The target is a SnoaL-like domain-containing protein from Pseudomonadota.

Target sequence: MGRVGAVHSQSPQAVVHAQLDAYNAKDIDALLATYAPDAEQYTLHGERLAQGHAQLRERFLTRFAEPDLHARLLSRTVLGSTAVDAELITRNFPEGPGTVEMLCIYEVVEGRIWRASFAIGQKRPGTPPPAG

Starting minibinder sequence: QRRLTPEEIERMFPISAIQVREAVRLARRQGSPDERDLRRLLRRFRRVARMPRKRRFYDEAYALFGEYPRLYELYGGYR

All the structures and binding outcomes here are computed predictions, not measurements.

We begin with the binder replacement R29→N, which ranks far lower than the starting design. From helix 1, R29 lies against the target's Q55 and forms a salt bridge with its E58. Asparagine is shorter and uncharged, so it probably cannot do the same, though the variant has no reliable pose in which to check.

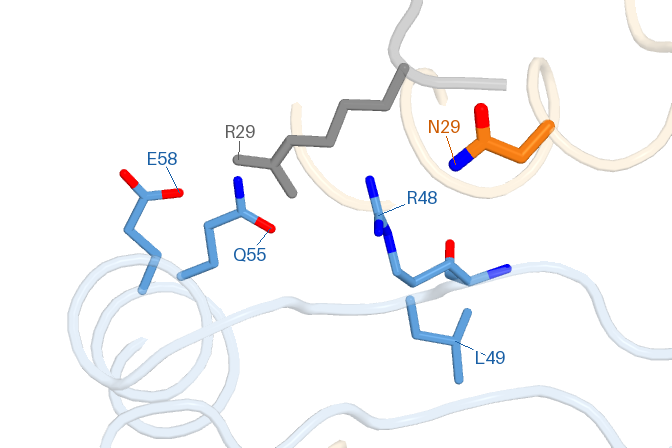
R29→N overlaid on the earlier pose, with the old side chain gray, the new one orange, and target R48, L49, Q55 and E58 blue. Each close-up shows one of several predicted models, with close polar atoms joined by dashes; a bond that most other predictions lack is treated as absent in the text.

With S16→R, also in helix 1, predicted affinity decreases sharply. The serine only grazes target P94, and the variant cannot be placed with confidence. There may simply be too little room for arginine.

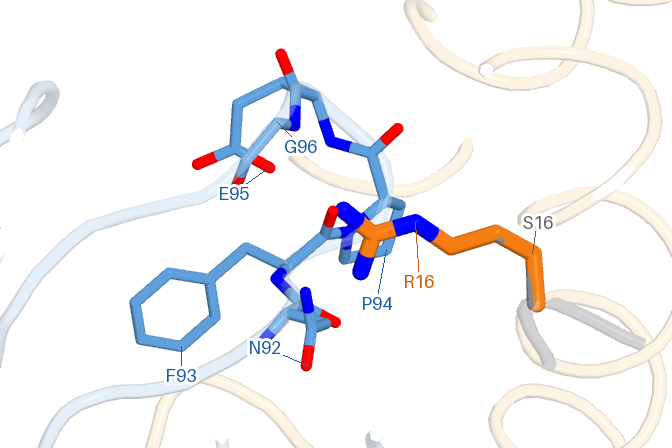
S16→R overlaid on the earlier pose, beside target residues N92 to G96.

At the binder's C-terminus, R79→F is predicted to be strongly deleterious. The arginine nestles among target Y23, I89, M102 and F118, hydrogen bonds to the target's Q19 and Y106, and pairs with its E87. No dependable pose emerges for the variant. A phenyl ring might suit the hydrophobic walls of this pocket, but it has nothing to offer those polar partners.

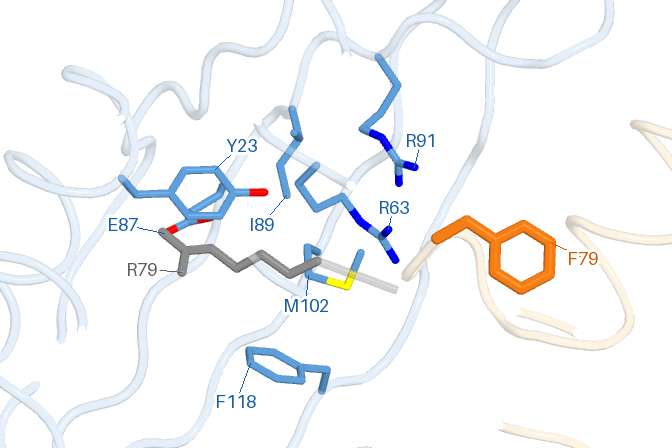
R79→F overlaid on the earlier pose, among target Y23, E87, I89, M102 and F118.

The combination L4→M + R11→E + Y78→A ranks about level with the start, which remains the running best. Binder M4 settles against target P94, while position 11 gives up its salt bridge to target D68. In the binder's tail, A78 still touches target F118 and keeps a backbone hydrogen bond to R63, but loses the target's T43, L49, I120 and R91. The tyrosine seems dispensable here, although gains and losses could be cancelling.

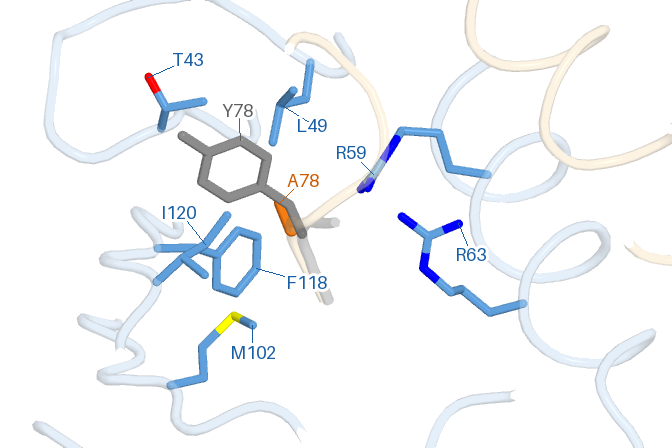
Y78→A with target T43, L49, R63, F118 and I120.

In helix 3, F65→L is predicted to be neutral, and it is not kept. The phenylalanine rests on target P94, which leucine scarcely reaches, so this particular contact appears to matter little.

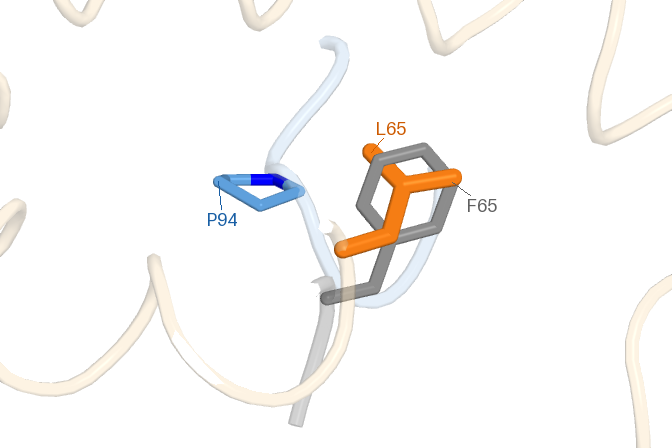
F65→L beside target P94.

Now take Q1→M + I15→N + P69→E, where the modelled interaction gets much weaker. Binder M1 leans on target E95. N15 trades the isoleucine's packing against target P67 for contact with E66 and a hydrogen bond to the N92 backbone. Binder E69 brings a negative charge close to target E95. Lost hydrophobic contact and charge repulsion are both plausible causes, and this variant cannot separate them.

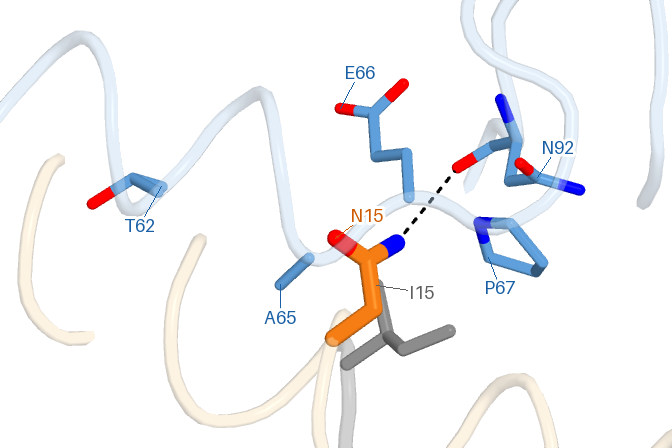
I15→N with target T62, A65, E66, P67 and N92.

E73→W, in helix 3, is expected to reduce affinity. The glutamate only brushes target K123, whereas tryptophan spreads across the target's F93, V100, K123, R124 and P125. Over in helix 1, binder I15 slips from target P67 to A65, and binder E22 leaves target T62. Perhaps the added surface does not repay that disturbance, or the removal of a negative charge near a lysine.

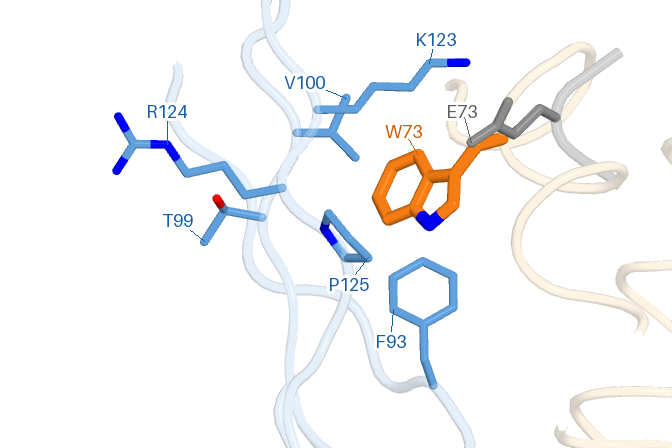
E73→W with target F93, V100, K123, R124 and P125.

Q1→M on its own ranks higher and becomes the running best. Where glutamine made only glancing contact, methionine lies against target P94 and E95. Binder R2 now touches that E95 and hydrogen bonds to its backbone, and binder M12 reaches P94. A flexible, nonpolar side chain probably suits the proline ring. This also suggests that the earlier triple variant suffered from I15→N, P69→E or both.

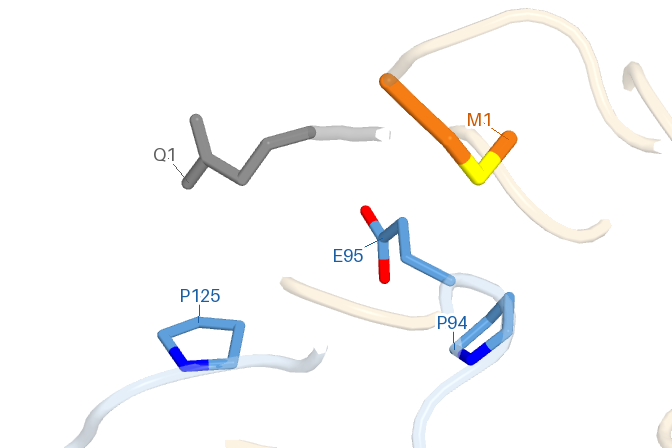
Q1→M with target P94, E95 and P125.

With M1 carried forward, E8→D in helix 1 lowers predicted affinity. The glutamate's faint contact with target P94 disappears, binder M12 loses target F93 and P94, and binder R2 no longer rests on target E95. The charge is unchanged, so the shorter side chain may be loosening the fit around this target loop.

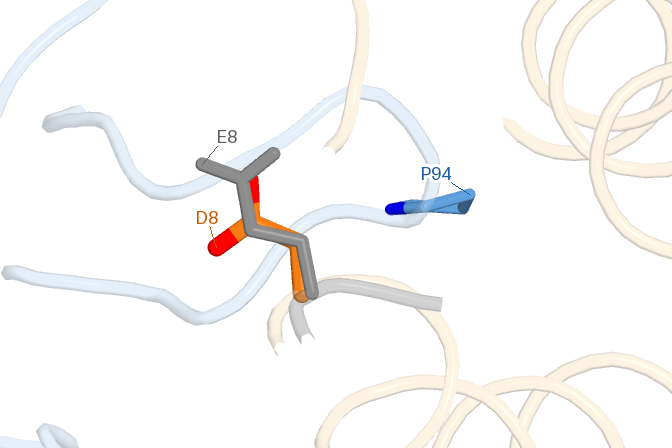
E8→D beside target P94.

Back in the tail, Y78→E ranks far below the running best. Glutamate preserves the backbone hydrogen bonds to target R63 and R91 and still meets L49 and I120, but loses the target's T43 and F118. Recall that alanine is tolerated here, albeit alongside other replacements. The likelier problem is therefore a charge pressed against a hydrophobic patch, more than the missing ring.

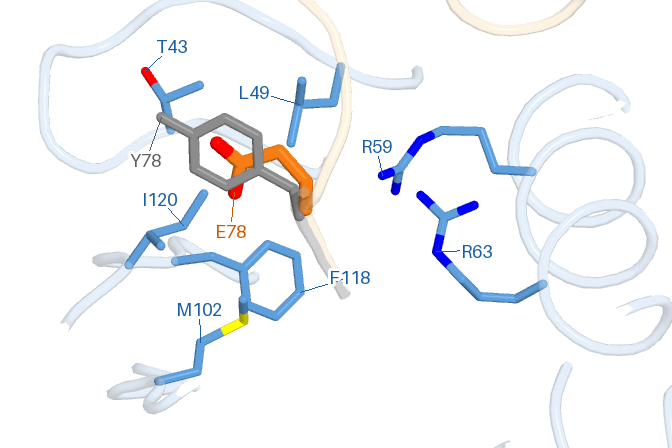
Y78→E with target T43, L49, R63, F118 and I120.

Near the N-terminus, L4→W weakens the modelled interaction. Both side chains sit against target P94 and E95, but with tryptophan, binder R2 lets go of E95 and binder M12 loses target F93. The larger ring seems to cost its neighbours their contacts while finding no new partner itself.

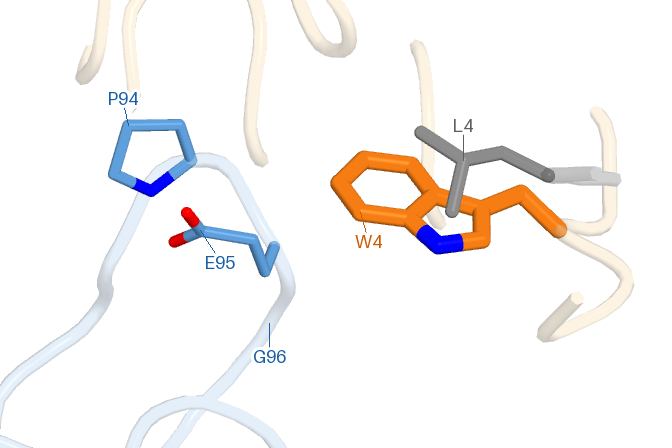
L4→W with target P94, E95 and G96.

The replacement E73→Q is predicted to be deleterious. Glutamine skims target K123 just as glutamate does, while binder R2 loses its hold on target E95. Since both a large and a similarly sized neutral residue rank lower here, the negative charge is probably useful.

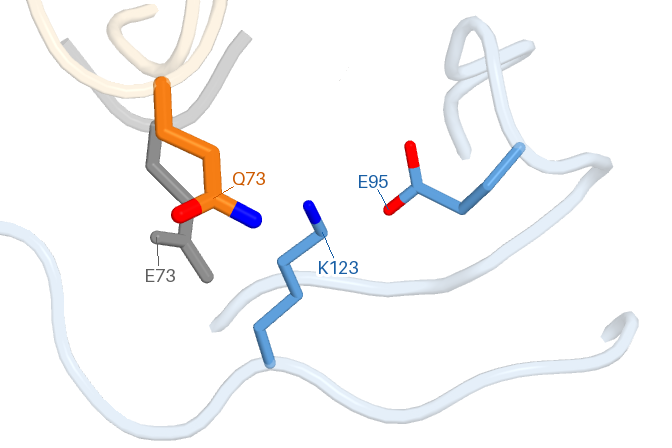
E73→Q with target E95 and K123.

For M1→N + R29→H + Y75→W, predicted affinity decreases greatly. N1 gives up the methionine's packing on target P94 and E95. H29 loses the arginine's links to target Q55, E58 and the L49 backbone, and binder position 75 has no lasting contact before or after. The pose also shifts. We cannot single out a cause, though the losses agree with what we have seen at positions 1 and 29.

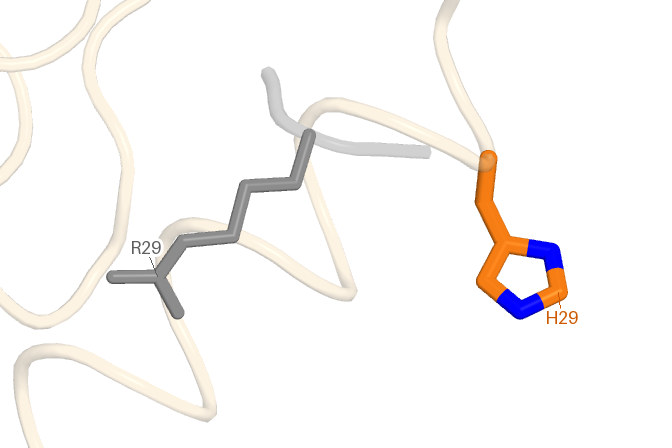
R29→H with the old binder overlaid on the new pose, and no target residue near enough to draw.

The variant E8→Q ranks lower. Its light touch on target P94 goes and nothing else changes, so the contacts explain little. Taken with the aspartate result, it suggests that both length and charge matter at position 8.

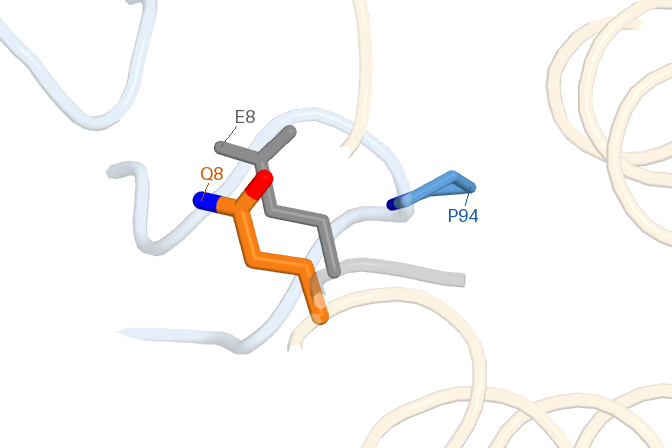
E8→Q beside target P94.

L74→R, in helix 3, is expected to enhance affinity, and it joins M1 in the running best. Neither side chain holds a steady contact with the target in this comparison, and binder R2 even loses its packing against target E95. The contacts do not account for the gain.

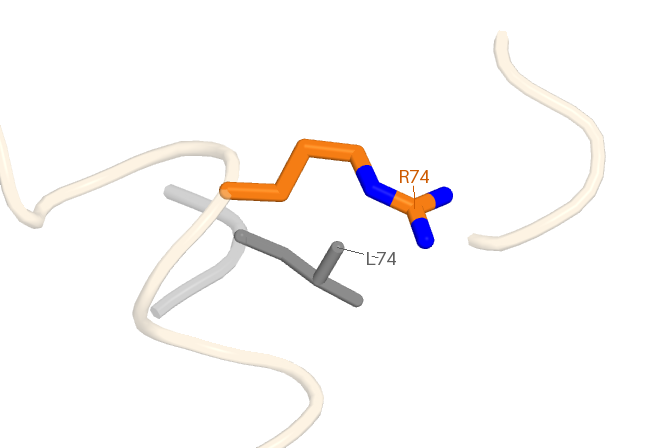
L74→R, with no target residue near enough to draw.

With M12→Q + E22→S + P69→D, the modelled interaction gets stronger, and all three replacements enter the running best. Q12 stays against target N92 and P94 and adds hydrogen bonds to the backbone of N92 and F93, a job well suited to an amide. S22 gives up salt bridges to target R59 and R63, but keeps touching T62 and hydrogen bonds to E58. D69 takes over a salt bridge to target K123 from binder E73, despite sitting near the like charge of target E95. Because they arrive together, no single replacement gets the credit.

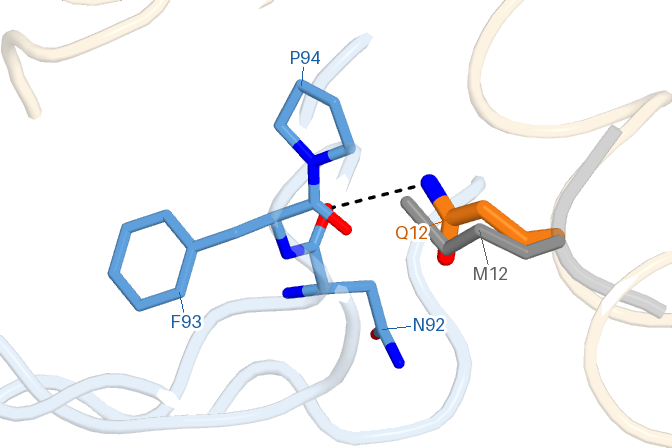
M12→Q with target N92, F93 and P94.

Y68→F, in helix 3, leaves predicted affinity essentially unchanged, and the tyrosine stays. Either ring rests on target P94, which suggests that the hydroxyl adds little.

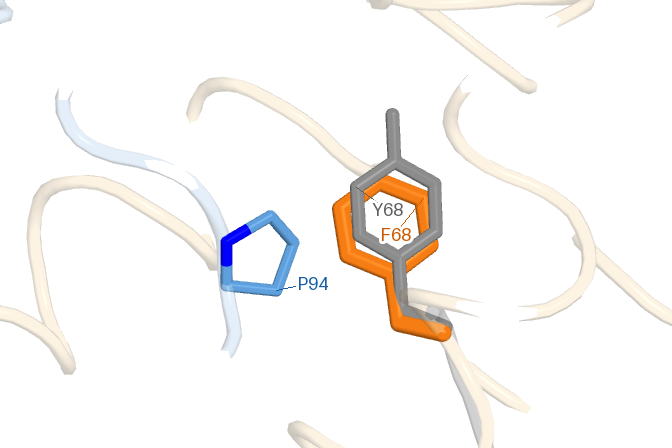
Y68→F beside target P94.

In helix 1, L26→D is expected to reduce affinity substantially. Leucine makes a hydrophobic contact with target L49, whereas aspartate finds no steady partner. Binder S22 also loses its hydrogen bond to target E58, and binder R29 loses those to target L49 and Q55. A short, charged side chain facing a nonpolar one probably unsettles this whole stretch of the helix.

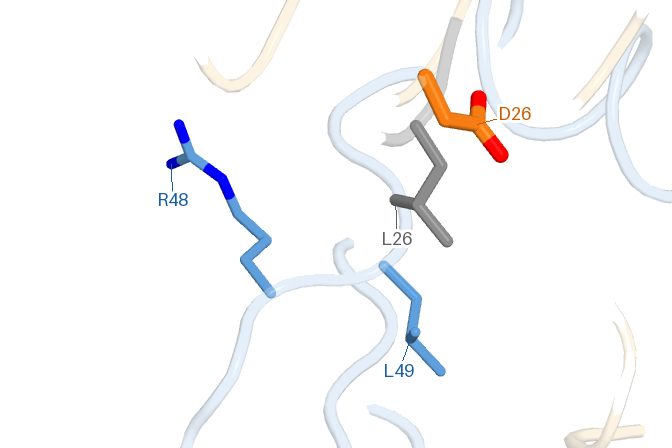
L26→D with target R48 and L49.

The best design overall therefore carries Q1→M + M12→Q + E22→S + P69→D + L74→R. It ranks far higher than the start, and its interface is predicted with confidence.

Its sequence is: MRRLTPEEIERQFPISAIQVRSAVRLARRQGSPDERDLRRLLRRFRRVARMPRKRRFYDEAYALFGEYDRLYERYGGYR

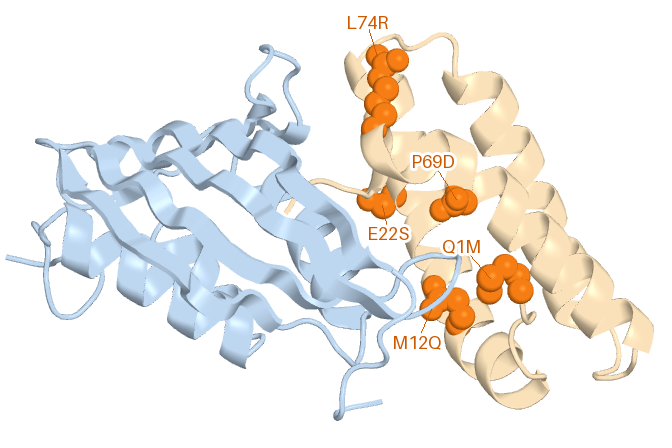
The final complex, with the target pale blue, the binder pale orange, and side chains that differ from the start as orange spheres.

So what does this target want from a binder? In the tail, the predictions favor arginine at 79, reaching into a partly hydrophobic pocket to meet the target's E87, Q19 and Y106. Beside it, they favor an uncharged residue at 78, with the tail's backbone bonding to target R63 and R91. Along helix 1, they favor a hydrophobic leucine at 26 against target L49, and a long, positive arginine at 29 for target E58.

Around the target loop from N92 to E95, the predicted preference is for methionine at binder position 1, a moderately sized nonpolar residue at 4 and glutamate at 8, with some freedom among hydrophobic side chains at 65 and 68. Binder Q12, S22 and D69 are favored as a group, and the case for I15 rests on a combined variant. Glutamate is preferred at 73 and arginine at 74, which in the final model forms a salt bridge with target E47.

The predictions argue against negative charge at binder positions 26 and 78, added bulk at 4 and 16, and giving up the arginines at 29 and 79. Even a broad new contact, such as that of tryptophan at 73, can come with lower predicted affinity.